User: The target is the putative transcriptional regulator Nlp, from Gammaproteobacteria.

Target sequence: MADLDWHNAKIIAELRMKAQKSLRQLSEENELSPNTLAQALQRPYPKAERIIAAAIGVSPQTIWPSRYNTDGSTSRRKGKRSIAKSNPDYIAIEYKGGKK

Starting nanobody, numbered sequentially: QVQLVESGGGSVQAGGSLRLSCAASGSIDGVLSMGWFRQAPGKEREGVAALNSVFSRTYYANSVKGRFTVSLDNAKNTVYLQMNSLKPEDTALYYCAASNTVSRTRFLESTVKYWGQGTQVTVSA

Backbone model:
Amino acid sequence: MADLDWHNAKIIAELRMKAQKSLRQLSEENELSPNTLAQALQRPYPKAERIIAAAIGVSPQTIWPSRYNTDGSTSRRKGKRSIAKSNPDYIAIEYKGGKK
Amino acid sequence: QVQLVESGGGSVQAGGSLRLSCAASGSIDGVLSMGWFRQAPGKEREGVAALNSVFSRTYYANSVKGRFTVSLDNAKNTVYLQMNSLKPEDTALYYCAASNTVSRTRFLESTVKYWGQGTQVTVSA
């Protein structure tokens, strides 16, 4: 099942072909730090996965089937998160209140 | 392609309420933000309210804060605009809009990929 995920090189190529963008450009267009979306290439990051998949024009489950259940919900590891003890950087950019 | 179909427009007296609906259909996988713009006669089209589903954030124009509420029914792919305490200044053609990007600060017209045809809202004094 995990071997059905797109290779990182395919993801990057599809983004170039379908959206004419790099991950850095896509991050900046979505008001994220330049490296934020690339984190989805390394580990599950559902919010970043949705942004990448939308730019390519497919569902996130199409790119990373191993990260999703058949109903489209994210696959959950055990009750405690395996990486939560180190340094949680789940959201790279905080939303700041309204500019006028 | 994504089709946006608005409904719920009409005429109401000042102080009244209306609820607009916008149903999205087609290839909606890439729709990350939905919202509403309006254009009054002789004025530029302006953003009214929007939400993005990635960060669960909403945006409201200052002129409608506290009176209008945007919401989303994911099961129906339908965004709603509840408009309360309507004023004659709210009279406009209201457009549903959808984008394949998110903004954390506002819903920018330049990011809109799909437009509805518009539904008229008329508020009489």

Reply: The structures are computed rather than measured, as is every verdict on whether a swap strengthens, weakens or preserves binding.

User: L32W, R57I and R104L together in the binder: keep or toss, binding-wise?

Reply: Toss; predicted binding worsens. The swaps put a bulkier ring in CDR1 and replace arginines in CDR2 and CDR3 with hydrophobic side chains. Neither the starting design nor this variant settles into a reliable pose, so there are no contacts to explain the drop.

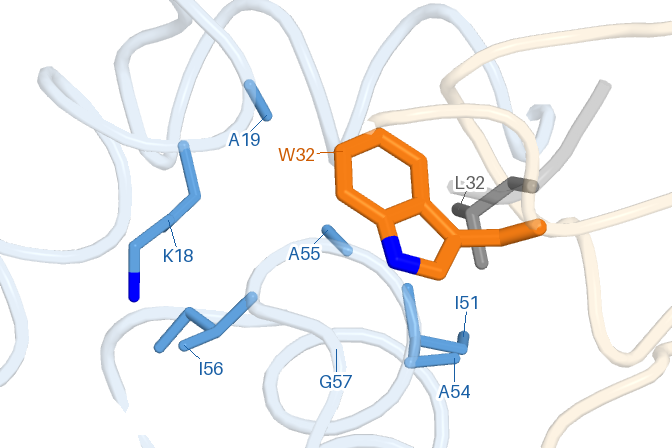
L32W near the target's I51, A54 and A55, with the old side chain gray, the new one orange and target residues blue. In every panel, a dashed line is a polar contact in that particular model; a bond that most other predictions lack is treated as absent in the text.

User: Do T101L, V102H and R104M, all in CDR3, render the binder less effective?

Reply: Yes, less effective, by prediction. This variant also has no dependable placement on the target, so the cause is unclear. The starting design remains the baseline.

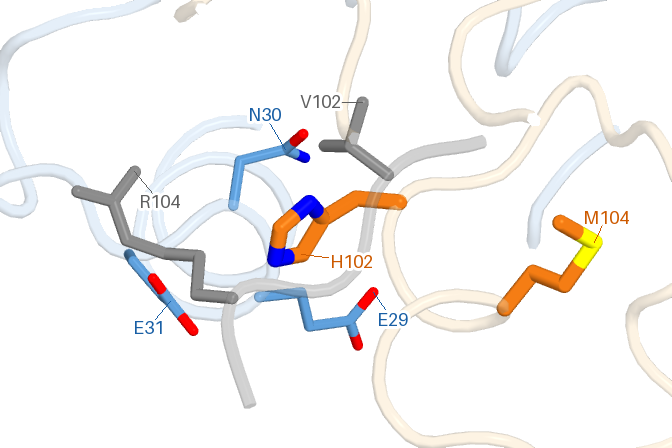
V102H and R104M near the target's E29, N30 and E31, with the old binder laid onto the new pose.

User: Is binding enhanced by R104K alone?

Reply: Yes, predicted binding is enhanced, and this becomes the baseline. A credible pose now appears, with the binder's K104 resting against the target's E31 and hydrogen-bonding to it through its own backbone. Lysine keeps a positive charge beside that acidic residue, and its slimmer tip may fit more easily than arginine's.

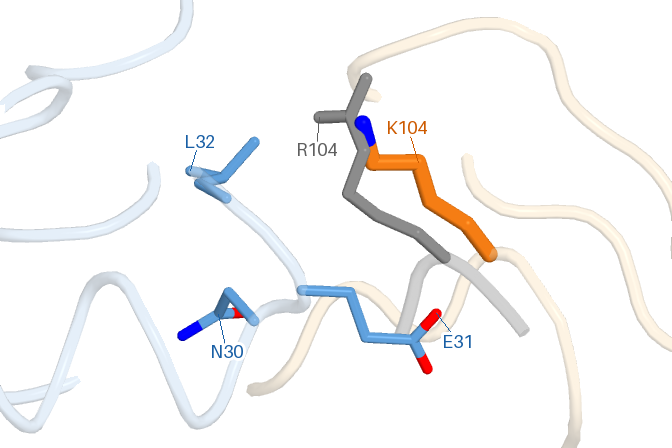
R104K beside the target's N30, E31 and L32, with the old binder laid onto the new pose.

User: In your view, is T101I a gain or a loss for binding?

Reply: Seemingly a loss, as computed. The binder's T101 lies against the target's E29, and with isoleucine there the pose becomes uncertain. The swap trades a hydroxyl for more hydrocarbon, but the contacts don't show why that hurts here.

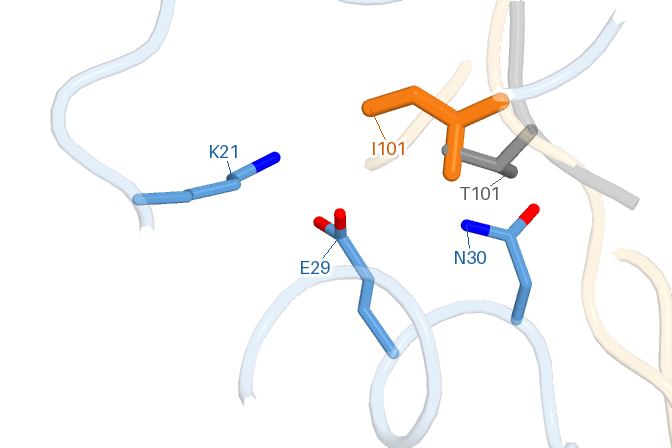
T101I, overlaid on the earlier pose, near the target's K21, E29 and N30.

User: And S56D combined with T101I: keep or toss?

Reply: Toss; modelled binding worsens. The binder's S56, in CDR2, has no lasting contact to give up, yet the pose again becomes unreliable. T101I does that by itself, so this says little about the aspartate.

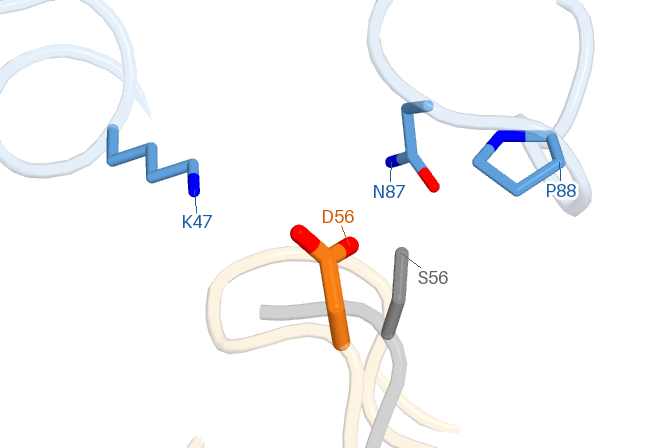
S56D, overlaid on the earlier pose, near the target's K47, N87 and P88.

User: Does T101I with F107W and T111R make the binder less effective?

Reply: No, it is predicted to be far more effective, and all three CDR3 swaps join the baseline. The pose shifts, and I101 lies against the target's N30 as well as E29. Where T111 had no steady contact, R111 hydrogen-bonds to the backbone of the target's E29, plausibly thanks to arginine's long reach. Position 107 makes no consistent contact with either ring.

Since T101I alone is a predicted loss, its effect appears to depend on its companions, though no single swap can take the credit.

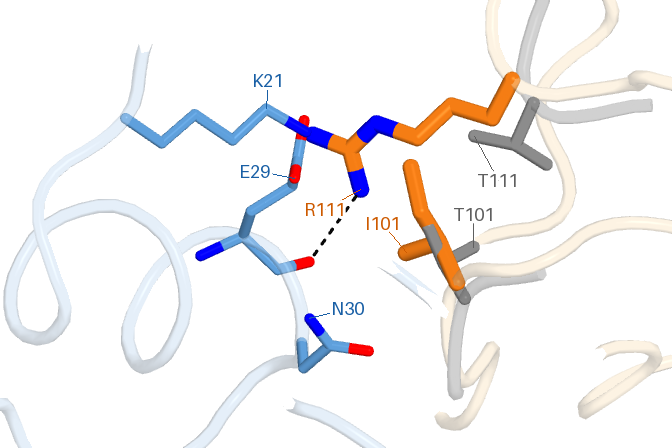
T101I and T111R beside the target's K21, E29 and N30.

User: Is binding enhanced by V54D, F55W and R106K?

Reply: No, the model has it greatly diminished, with no trustworthy pose. In the baseline's CDR2, V54 leans on the target's K47, and F55 nestles against the target's L32, K47 and I51. R106, in CDR3, only grazes E31 on the target. A charge at 54 or a larger ring at 55 may spoil a largely hydrophobic fit, but their effects can't be separated.

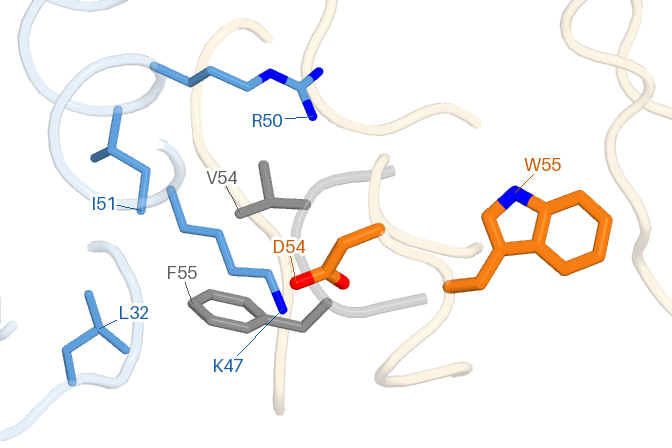
V54D and F55W, overlaid on the earlier pose, near the target's L32, K47, R50 and I51.

User: Is V102H a gain or a loss?

Reply: A large predicted loss. The binder's V102 sits against the target's N30 and I51, and its backbone hydrogen-bonds to N30. With histidine, no convincing pose remains. This single swap suggests a snug site that suits a compact hydrophobic side chain better than a larger, polar ring.

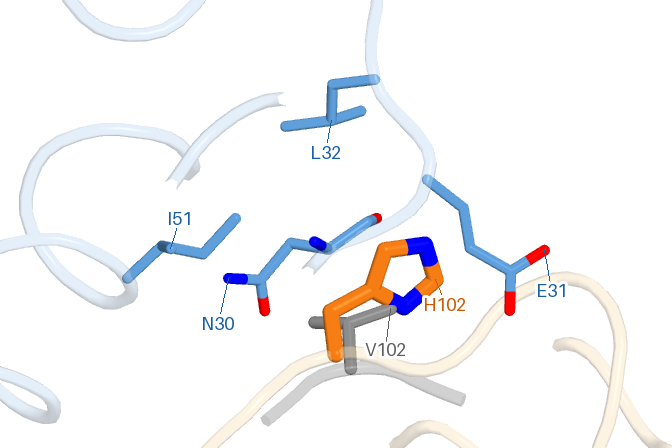
V102H, overlaid on the earlier pose, near the target's N30, E31, L32 and I51.

User: V54T: keep or toss?

Reply: Toss; computed binding worsens. Threonine is about valine's size, still rests on the target's K47, and even adds a backbone hydrogen bond to it. But the pose moves, and the binder's neighboring S53 loses both its backbone and side-chain hydrogen bonds to the target's R50. The new bond apparently doesn't make up for that.

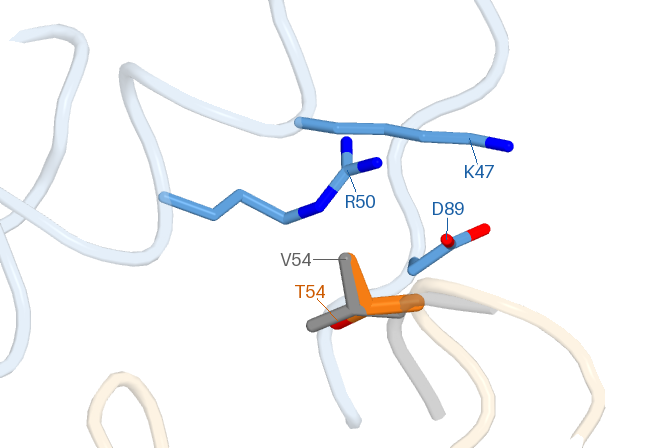
V54T near the target's K47, R50 and D89, with the old binder laid onto the new pose.

User: Do L32I, V54E and T105I leave the binder less effective?

Reply: Yes, far less effective in the prediction, and the pose is no longer reliable. The binder's L32 normally fits against the target's I51 and A54, and isoleucine branches differently. V54E puts a charge at the contact with the target's K47. T105 hydrogen-bonds to the target's E31 through both backbone and side chain, and isoleucine lacks the hydroxyl for the latter. Any of these could contribute.

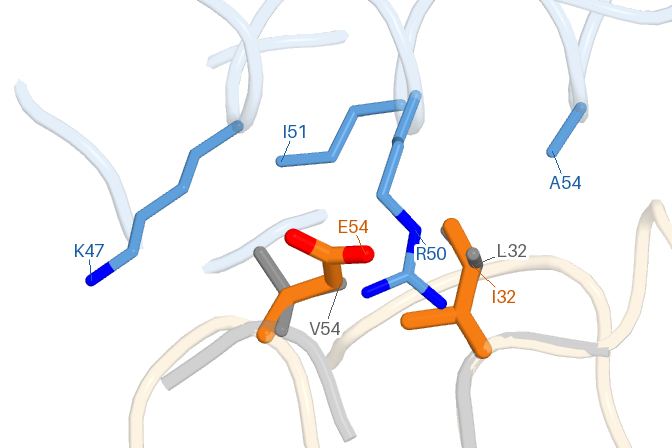
L32I and V54E, overlaid on the earlier pose, near the target's K47, R50, I51 and A54.

User: Is binding enhanced by G30L, L32Y and T105R?

Reply: No, it is expected to be much diminished, and the variant finds no clear placement. All three side chains grow: at CDR1's G30, which just brushes the target's A54; at L32, against the target's I51 and A54; and at T105, bonded to the target's E31. Crowding is a plausible cause, though where it would arise is unresolved.

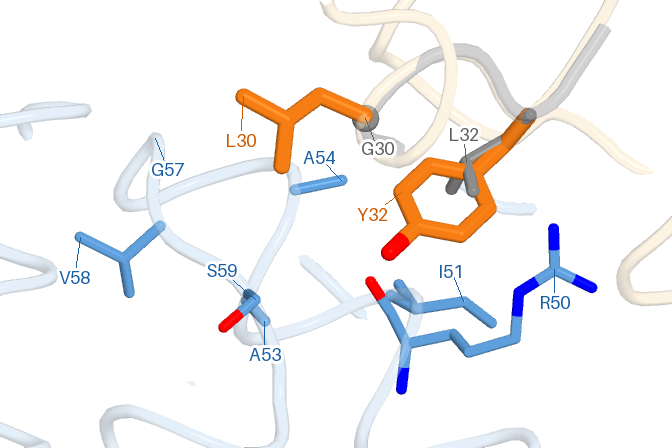
G30L and L32Y, overlaid on the earlier pose, near the target's I51, A54 and G57.

User: Would you call D29E with S56D a gain or a loss?

Reply: A large loss, according to the model. In CDR1, the binder's D29 hardly reaches the target's S59, whereas the longer glutamate lies against V58 and S59. Position 56 still makes no steady contact. The pose shifts, and the binder's R106 gains a salt bridge to the target's E31. These contacts don't explain the drop, and they show that added contacts need not mean a better design.

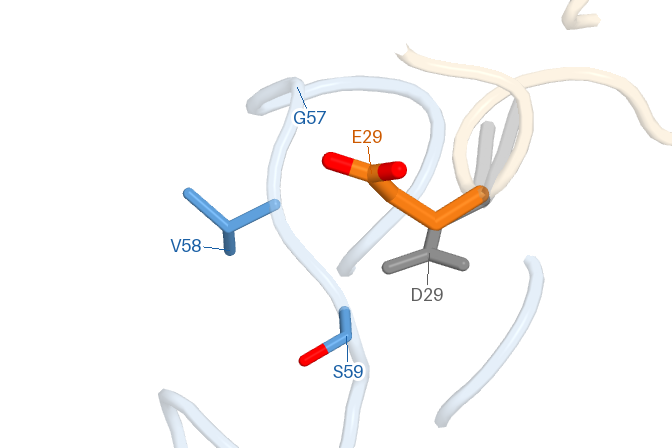
D29E near the target's G57, V58 and S59, with the old binder laid onto the new pose.

User: G30I, L32Q and K104N: keep or toss?

Reply: Toss; predicted binding worsens sharply, and the pose becomes uncertain. Isoleucine adds bulk near the target's A54, and glutamine brings a polar amide to its hydrophobic I51 and A54. Asparagine removes the length and charge of K104, which in this baseline rests on the target's E31 and also bonds to its backbone. Each is a possible cause.

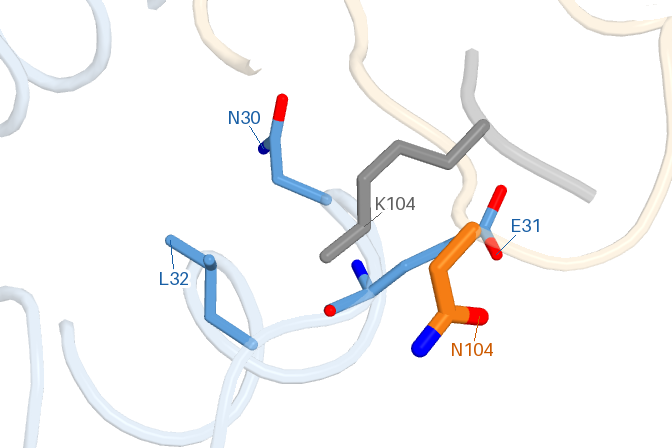
K104N, overlaid on the earlier pose, beside the target's N30, E31 and L32.

User: Do G30T and R57S make the binder less effective?

Reply: No, more effective, as modelled, and both enter the baseline. Glycine only skims the target's A54, while T30 settles against A54 and G57. A modest side chain plausibly fills the space beside these small residues. The binder's position 57 has no steady contact before or after, so the visible change is at 30, although R57S may help indirectly.

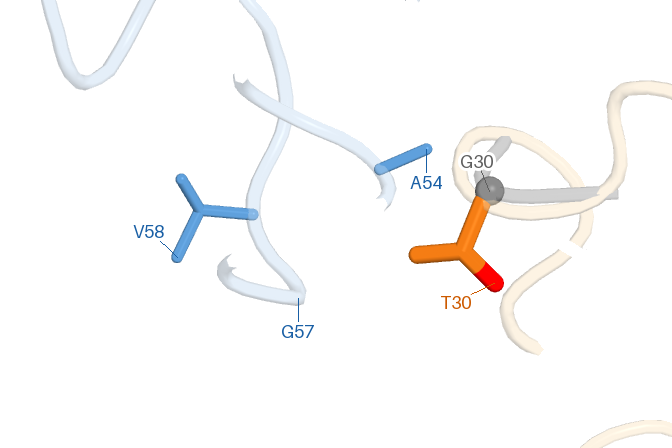
G30T beside the target's A54, G57 and V58.

User: Is binding enhanced by N100F?

Reply: No, the prediction is diminished binding. The binder's N100, in CDR3, sits against the target's A54, but phenylalanine makes only glancing contact with A54 and N30. The ring may be too large to tuck in where asparagine does.

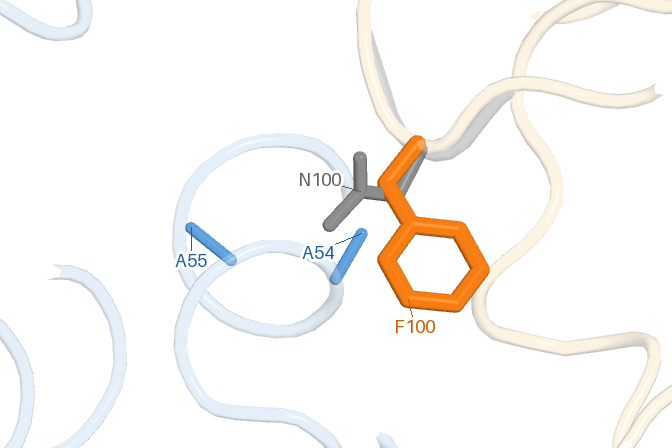
N100F near the target's A54 and A55.

User: Is S56D on its own a gain or a loss?

Reply: Seemingly neither; a computed wash, so the baseline stays. Neither serine nor aspartate holds a contact with the target, though the pose shifts and the binder's V54 gains a backbone hydrogen bond to the target's K47. This hints that D29E drives the drop when the two are paired, but the baseline has changed since then.

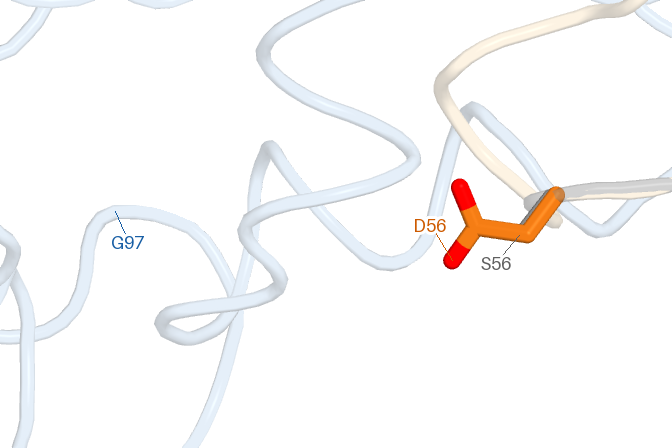
S56D with the target's G97.

User: S53T, T105S and R106K: keep or toss?

Reply: Either; predicted binding is essentially unaffected, and the baseline stands. Despite a shift in pose, T53 keeps both hydrogen bonds to the target's R50, and S105 keeps both to its E31. Each retains a hydroxyl, which probably explains the tolerance. R106 only brushes the target's E28, E29 and E31, and lysine brushes just E31.

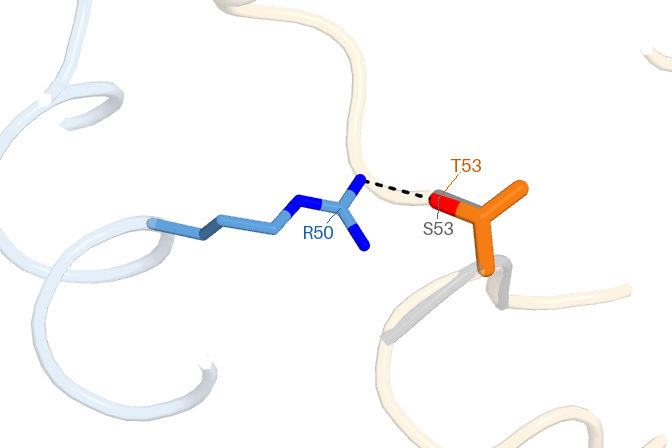
S53T beside the target's R50.

User: Do L32T and S53D render the binder less effective?

Reply: Yes, far less effective by computation, with no dependable pose. Threonine offers less hydrophobic surface than leucine to the target's I51 and A54. Aspartate might seem a natural partner for the target's R50, but it replaces a serine already bonded there twice and may not match that geometry. Either swap could be responsible.

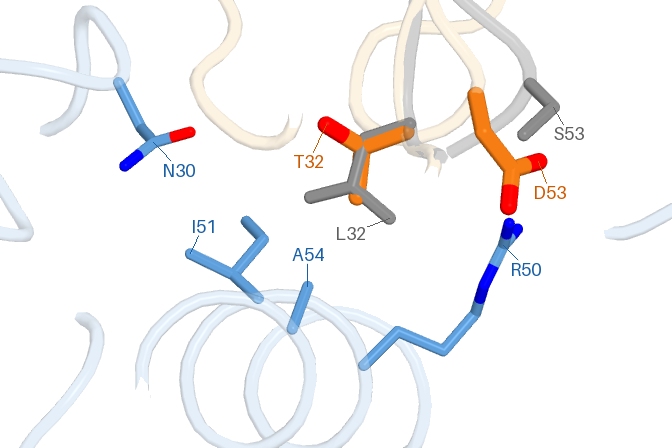
L32T and S53D, overlaid on the earlier pose, near the target's N30, R50, I51 and A54.

User: Which design is best overall, and what does this target want from a binder?

Reply: The best carries G30T, R57S, T101I, R104K, F107W and T111R. Its predicted binding is far better than the starting design's, and its modelled interface is confident.

Final sequence: QVQLVESGGGSVQAGGSLRLSCAASGSIDTVLSMGWFRQAPGKEREGVAALNSVFSSTYYANSVKGRFTVSLDNAKNTVYLQMNSLKPEDTALYYCAASNIVSKTRWLESRVKYWGQGTQVTVSA

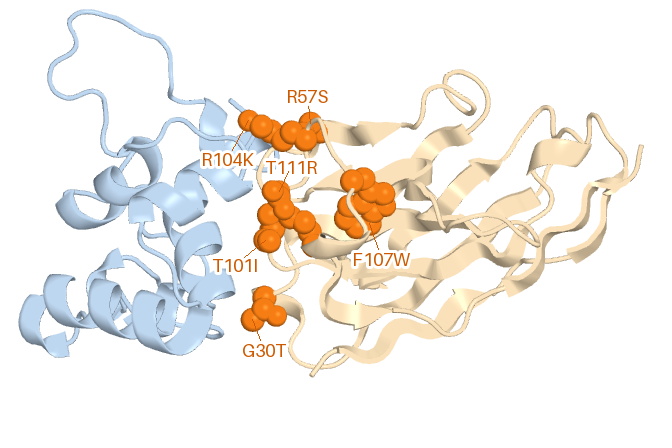
The whole final complex, with the target pale blue, the binder pale orange and side chains that differ from the start as orange spheres.

The predictions favor a binder that grips two neighboring areas. Along the target's E29, N30 and E31, they favor a CDR3 with compact valine at 102, lysine at 104 and a small hydroxyl side chain at 105, with several hydrogen bonds coming from the binder's backbone. I101 and R111 meet the target's E29, and are supported only as a set with W107.

Along the target's helix from K47 to A54, they favor close-fitting side chains: the binder's L32 on I51 and A54, V54 on K47 and I51, and F55 on K47 and the nearby target L32. The binder's T30 and N100 also rest on A54, and serine or threonine at 53 bonds to R50.

The clearest things to avoid are rings at binder positions 100 and 102, and threonine at 54. Every variant that replaces the binder's L32 or puts an acid at 53 or 54 also fares worse, though always alongside other swaps. Above all, the predictions favor preserving the existing fit and hydrogen bonds over adding bulk or a seemingly complementary charge.